# Side-chain replacements in a nanobody designed against aspartate kinase

The target was an aspartate kinase from the Terrabacteria group, possibly a single domain of it.

Target sequence: MRDERIWIHGGEFLRVRVPAYLERSLQLALAGVHAPFFEHRDAGALEVVLQGSEWERIAPRFAGSTVTAGFRLVSVHPGPDSAFPARLRRALNEDGVEAALLPSFHHDHVLVRDDQLPRCLEVVRQLLSDSTAR

Starting nanobody, numbered sequentially like the target: EVQLVESGGGLVQPGGSLRLSCAASGGTSFSSVFGWFRQAPGKEREFVAAILVSDNITAYADSVKGRFTISADNSKNTAYLQMNSLKPEDTAVYYCAKSNRYSPYDWGQGTLVTVSS

Folding the sequences together gives this model.
């Protein structure tokens, strides 16, 4: 594994809204899905973010799901900067980059439309440069 | 304000290759990210590739991965797109874009790539 602070995951990521009655089936299927993937519950619906290739394997079991495509995932390892997630959210908002932040224990993950990827990368690079200069 | 000039477009047969260039001049040299986008007639502009020059980190659209290579020459403030194994579906006007904070992308005027027998 290379010691990189910015990792751009290969391939397209999808946001999939799964009907509530399929939740147990989804949990079983996700046991075989390769990381990274992210789950979120909202208003009784389950949303999962995962690579398109992983979804294609399990999709036949989940008819009725709503799929939104065209996303890229950028993972960032900011080092020992506990304020980085907040600064990233603010900077993305200020620059008008429509993105979702998906935190994990060791990384900050940014889900962004593919046409916004260059803008997202510039924001991340600058914030990491600012942190290093401290 | 940065000015971007694309070059290298043209007519090529399927399976052929082209190398696009994007020379940046003027403005501040703050941005280190170049992007390539393309727009086919009647379609919306779509992402093709990006490079974070300072870290030499690249990303590609799935439709071009393995066939296109983005690179940059920092000494010339120029980005390149090597396009191999070209397909008719790659026919489009290709635009170079330079990302900058607090402003929209700076765009070039575009260079036409036509892949046709």
């Amino acid at each position: 594994m290379r010691d990189e602070r910015i990792w751009i995951h290969g391939g397209e990521f999808l946001r999939v809204r799964v009907p509530a009655y399929l939740e147990r089936s989804l949990q079983l299927a996700l046991a075989g899905v390769h990381a990274p993937f992210f789950e979120h519950r909202d208003a009784g619906a389950l949303e999962v973010v995962l690579q398109g290739s992983e979804w294609e394997r399990i999709a036949p079991r989940f008819a009725g799901s709503t799929v939104t495509a065209g996303f890229r995932l950028v993972s960032v390892h900011p080092g020992p900067d506990s304020a980085f997630p907040a600064r990233l959210r603010r900077a993305l908002n200020e620059d008008g980059v429509e993105a979702a932040l998906l935190p994990s224990f060791h990384h900050d993950h940014v889900l962004v439309r593919d046409d916004q990827l260059p803008r997202c990368l510039e924001v991340v690079r600058q914030l990491l440069s600012d942190s290093t200069a401290r | 304000e940065v000015q971007l000039v694309e070059s290298g477009g043209g007519l090529v047969q399927p399976g052929g290759s082209l190398r696009l260039s994007c020379a940046a001049s003027g403005g501040t040299s703050f941005s280190s990210v170049f992007g390539w986008f393309r727009q086919a007639p009647g379609k919306e502009r779509e992402f093709v590739a990006a490079i974070l020059v300072s870290d030499n980190i690249t990303a590609y659209a799935d439709s071009v991965k393995g066939r296109f290579t983005i690179s940059a020459d920092n000494s010339k403030n120029t980005a390149y797109l090597q396009m191999n194994s070209l397909k008719p579906e790659d026919t489009a006007v290709y635009y170079c874009a330079k990302s900058n904070r607090y402003s929209p992308y700076d765009w070039g005027q575009g260079t036409l790539v036509t892949v046709s027998s």

All structures and changes in binding described here were computed, not measured.

## S99N and R101H

The first mutant combined S99N and R101H in CDR3, and predicted binding was far weaker than for the starting design, the initial reference. Ser99 had rested against target Pro118, while Arg101 formed a salt bridge with target Asp95 and a hydrogen bond to Gln126. Histidine, shorter and mostly uncharged, probably could not substitute, but the mutant's placement was too uncertain to tell.

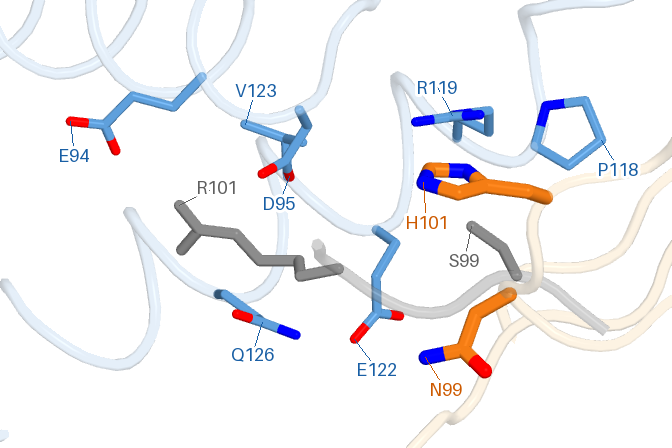
R101H and S99N on the reference pose near target Asp95, Pro118 and Gln126, with old side chains gray, new ones orange and target residues blue. The close-ups each come from a single predicted structure, whose polar contacts are dashed; the text goes by what most predictions agree on, which may be fewer bonds.

## D55L and P104G

With D55L in CDR2 and P104G in CDR3, computed binding went up. Binder position 55 only grazed target Ile6 before and after, as position 104 did target Arg119. Binder Ser99, however, shifted from Pro118 to Arg119 and Glu122 of the target. Glycine may have let CDR3 resettle, or leucine may have suited nonpolar Ile6 better. Both entered the reference.

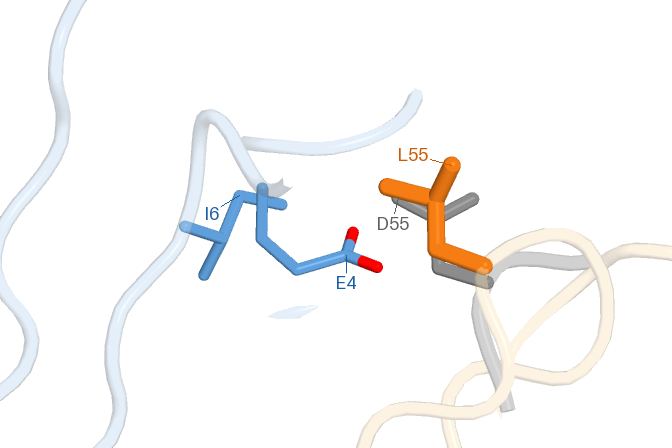
D55L beside target Glu4 and Ile6.

## I57L and S103R

Adding I57L in CDR2 and S103R in CDR3 was predicted to be beneficial. Leu57 kept isoleucine's contact with target Ile6 and exchanged Ile8 for Asp3. Ser103 had lacked a steady partner, whereas Arg103 reached target Asp95 and hydrogen-bonded to the backbone of Asn93 and Glu94. A long cation suits that acidic patch, though either replacement could have contributed. Both were kept.

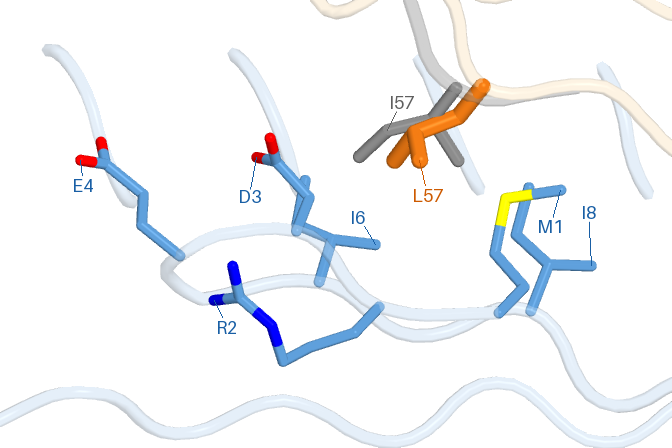
I57L near target Asp3, Ile6 and Ile8.

## A59H and N100Y

The pairing of A59H in CDR2 with N100Y in CDR3 was far inferior by the score, and gave no reliable complex. Ala59 had lightly touched target Ile8 and Leu117, and Asn100 had no lasting contact. A polar ring may have fitted poorly beside those aliphatic residues, although the tyrosine could also have been responsible.

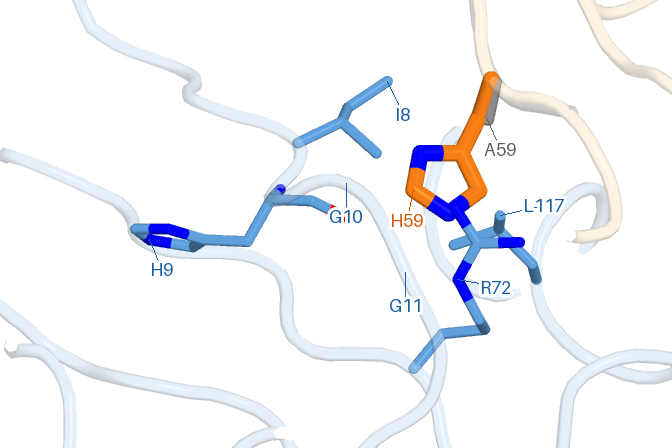
A59H on the reference pose, near target Ile8, Arg72 and Leu117.

## L57K and R103N

L57K and R103N together were expected to reduce affinity sharply. Lysine put a charge where Leu57 had lain against target Asp3 and Ile6, and asparagine lacked the reach and charge that Arg103 had brought to target residues 93 to 95. With no dependable model of the complex, neither explanation could be checked.

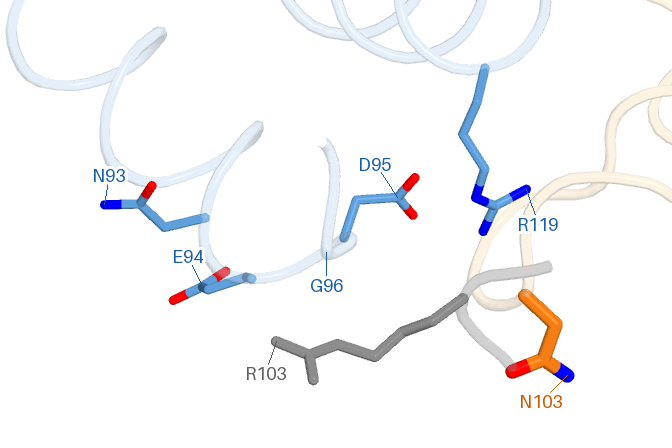
R103N on the reference pose, near target Asn93, Glu94 and Asp95.

## A59F

Computed binding fell steeply with A59F alone, and the nanobody could not be placed with confidence. Phenylalanine is hydrophobic like target Ile8 and Leu117, which Ala59 had brushed, so polarity was an unlikely cause. Taken with the histidine mutant, this suggested too little room for a ring.

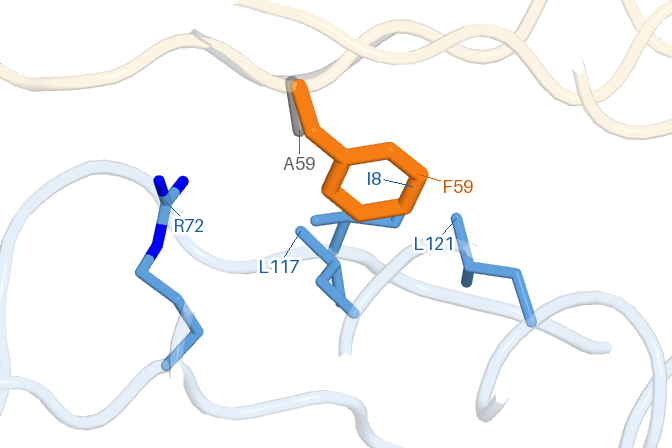
A59F on the reference pose, near target Ile8, Leu117 and Leu121.

## S32P and G104P

For S32P in CDR1 with the reversion G104P, predicted binding was much weaker and the binding mode unresolved. Ser32 had leaned on target Arg125 and hydrogen-bonded through its backbone to Glu122, while Gly104 only skimmed target Arg119. Proline has no amide hydrogen to donate, making position 32 the likelier cause, particularly as the starting design had accommodated Pro104.

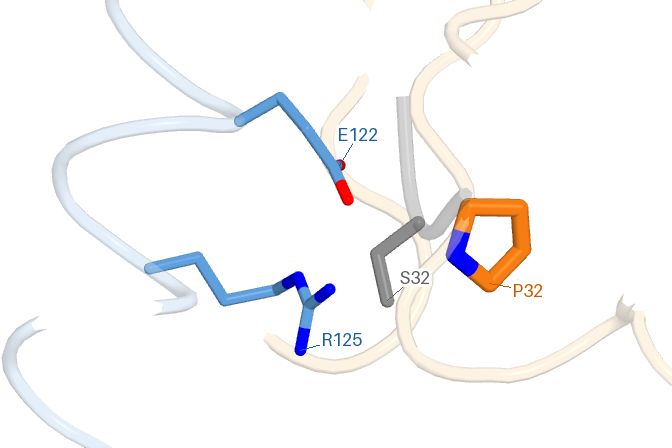
S32P on the reference pose, beside target Glu122 and Arg125.

## V33W

The CDR1 replacement V33W was predicted to be strongly deleterious. Val33 had nestled against Pro118, Leu121 and Glu122 on a target helix. No trustworthy pose emerged for the mutant, but an indole was presumably too large for the space that valine filled.

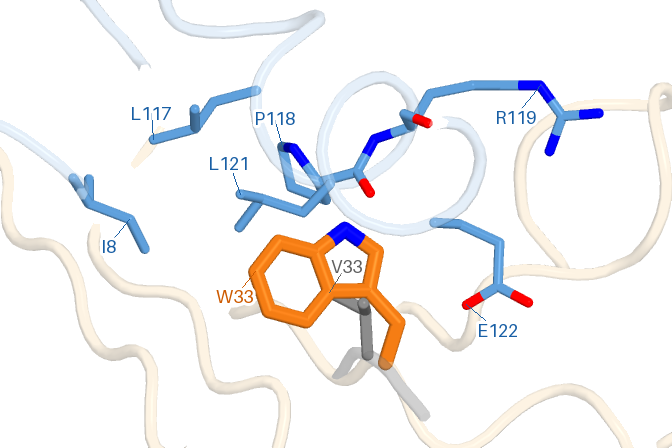
V33W on the reference pose, near target Pro118, Leu121 and Glu122.

## Y102R

Y102R in CDR3 was superior by the score and became part of the reference. Tyr102 had been at the fringe of target Arg119, Arg102 was equally peripheral to target Asp95, and binder Leu55 lost a contact with target Asp3. These contacts did not explain the gain, though longer-range attraction to the acidic patch was plausible.

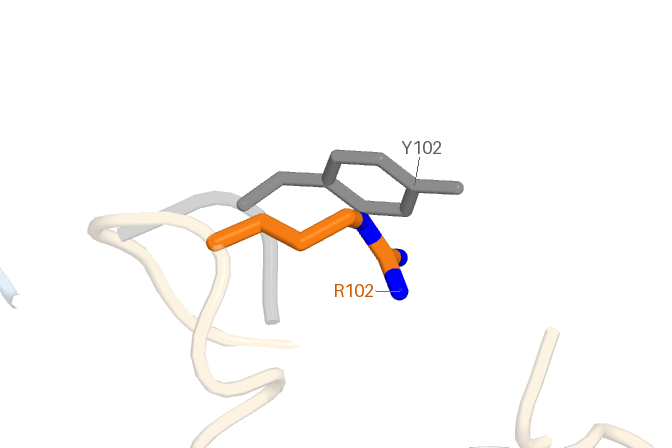
Y102R, with no target residue close enough to be drawn.

## S31T

S31T in CDR1 was predicted to be neutral, so the reference kept serine. Ser31 had hydrogen-bonded to target Glu122, whereas Thr31 merely brushed target Arg125. Binder Arg103 also lost its contacts with target Asn93 and Asp95. Apparently none of these interactions was essential.

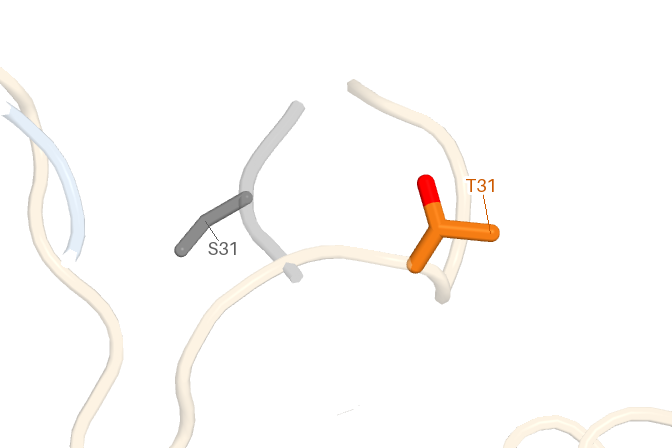
S31T with the old binder laid onto the new pose and no target residue near enough to show.

## F30S and S99P

Predicted binding was stronger with F30S in CDR1 and S99P in CDR3. Phe30 had scarcely reached target Glu122, and Ser30 made no steady contact. Pro99 retained serine's contacts with target Arg119 and Glu122 and added Pro118, perhaps by offering a rigid, nonpolar ring to the helix. Meanwhile binder Arg101 lost its hydrogen bond to target Gln126, and Arg103 let go of target Asn93 and Asp95. Both replacements were carried forward, their separate effects unknown.

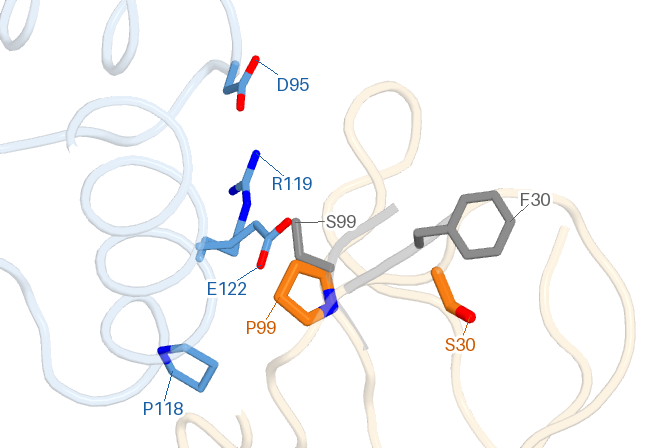
S99P and F30S, with target Asp95, Pro118, Arg119 and Glu122.

## L52P and L55F

Two CDR2 replacements, L52P and L55F, sent computed binding far down and left the pose uncertain. Leu52 had lain along target Arg125, and Leu55 by now sat against target Ile6. Proline could have distorted CDR2 while giving up the arginine contact, or phenylalanine could have been too bulky.

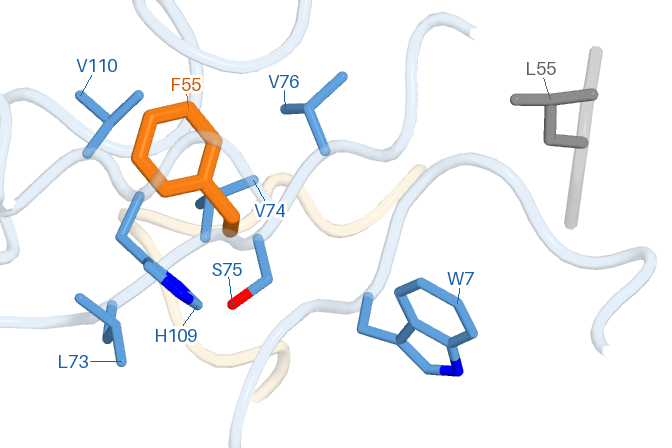
L55F on the reference pose, with target Trp7, Leu73, Val74 and His109 among the residues drawn.

## V33L and G104D

The mutant carrying V33L and G104D ranked far below the reference in predicted binding. Leu33 touched only target Pro118, losing valine's Leu121 and Glu122, while Asp104 gained a backbone hydrogen bond to target Arg119. Binder Ser32 left target Arg125, Pro99 left Pro118, and Leu55 moved from Ile6 to Asp3 and Arg125. As with tryptophan, a larger residue at 33 may have unseated the binder, though the aspartate's role was not isolated.

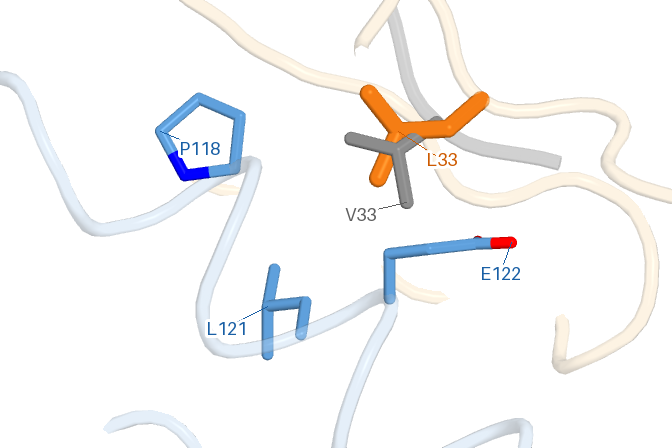
V33L beside target Pro118, Leu121 and Glu122.

## Y105N

On its own, Y105N in CDR3 was expected to cost a great deal of affinity. Tyr105 had covered target Pro118 and Arg119 and hydrogen-bonded to the backbone of Asp115, but asparagine only just reached these residues. Binder Phe47 also lost target Pro118, and Ser32 lost Arg125, suggesting that the tyrosine helped seat the wider interface.

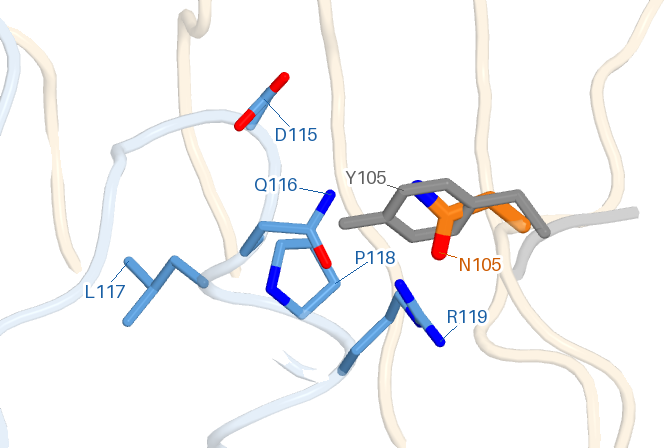
Y105N near target Asp115, Pro118 and Arg119.

## S32G and N56G

Computed binding was essentially unchanged by S32G in CDR1 with N56G in CDR2, and neither was adopted. Gly32 gave up the contact with target Arg125 but preserved the backbone hydrogen bond to Glu122. Binder position 56 had no steady partner either way. Together with the proline mutant, this implied that the backbone at 32 mattered more than the side chain.

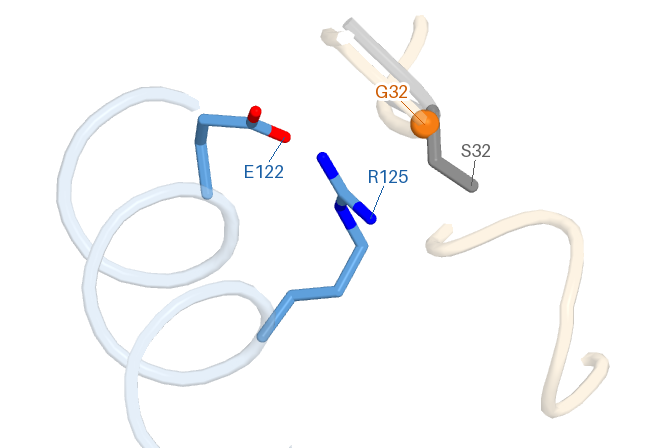
S32G beside target Glu122 and Arg125.

## L57N and Y105L

Combining L57N and Y105L made predicted binding much weaker. Where Leu57 had rested on target Ile6, Asn57 hydrogen-bonded to its backbone and to Glu4, and touched Ile8. Leu105 kept only target Arg119, losing Pro118 and the bond to Asp115. Binder Arg103 gained contacts with target Asp95 and Arg119, but Phe47 and Ser32 suffered the same losses as with Y105N. That recurrence pointed to the missing tyrosine, for which hydrophobicity alone seemed no substitute.

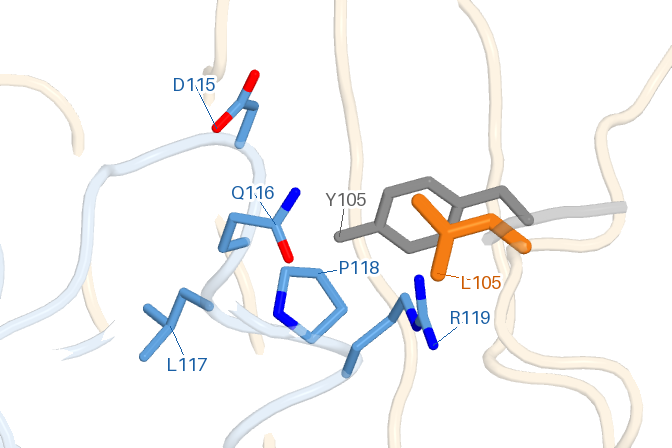
Y105L near target Asp115, Pro118 and Arg119.

## L52P and P99G

L52P with P99G was predicted to be severely deleterious, and no convincing complex was obtained. Leu52 had contacted target Arg125, and glycine removed the ring that Pro99 had set against target Pro118, Arg119 and Glu122. Both mutants containing Pro52 fared badly, which cast suspicion on it, although it was never tested alone.

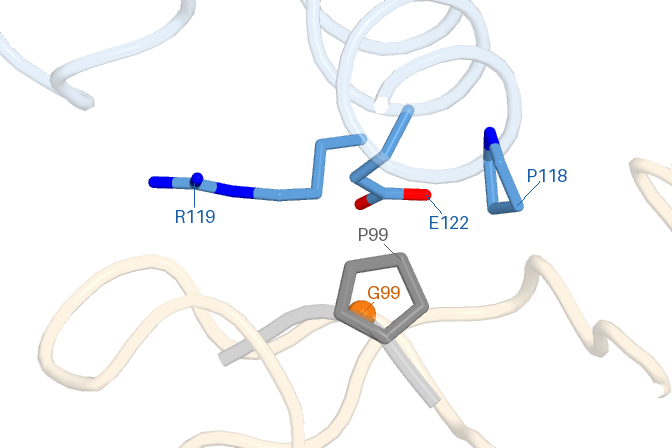
P99G on the reference pose, beside target Pro118, Arg119 and Glu122.

## The resulting design

The best design carried F30S, D55L, I57L, S99P, Y102R, S103R and P104G. Its interface was confidently modelled, and its predicted binding was far stronger than at the start.

Final nanobody: EVQLVESGGGLVQPGGSLRLSCAASGGTSSSSVFGWFRQAPGKEREFVAAILVSLNLTAYADSVKGRFTISADNSKNTAYLQMNSLKPEDTAVYYCAKPNRRRGYDWGQGTLVTVSS

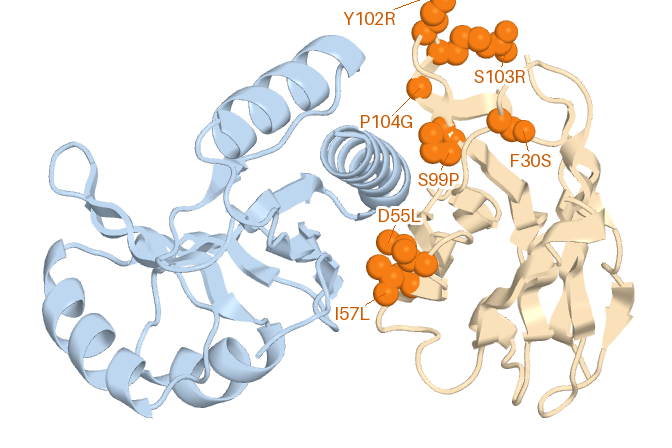
The final complex, with the target pale blue, the binder pale orange and side chains differing from the start as orange spheres.

## What the predictions favored on this target

The interface centered on the target's helical stretch from Asp114 to Arg125. Binder Val33, Pro99, Tyr105 and the framework residues Phe37 and Phe47 all converged on target Pro118. The predictions favored a compact hydrophobic residue at 33 and a tyrosine at 105, able both to cover the helix and to hydrogen-bond to it. Proline suited 99, while 32 appeared to need mainly a backbone able to bond to target Glu122.

At the edges, the preferred binder had Leu52 on target Arg125, leucines at 55 and 57 on Ile6, and a small Ala59 beside Ile8. It also had arginines at 101 to 103 near target Asp95, although only Arg101 kept a steady contact there.

The predictions argued most clearly against bulk at binder positions 33 and 59 and against losing Tyr105. Prolines at 32 or 52, polar residues at 57 and removal of Arg101 also looked risky, but that evidence came only from double mutants.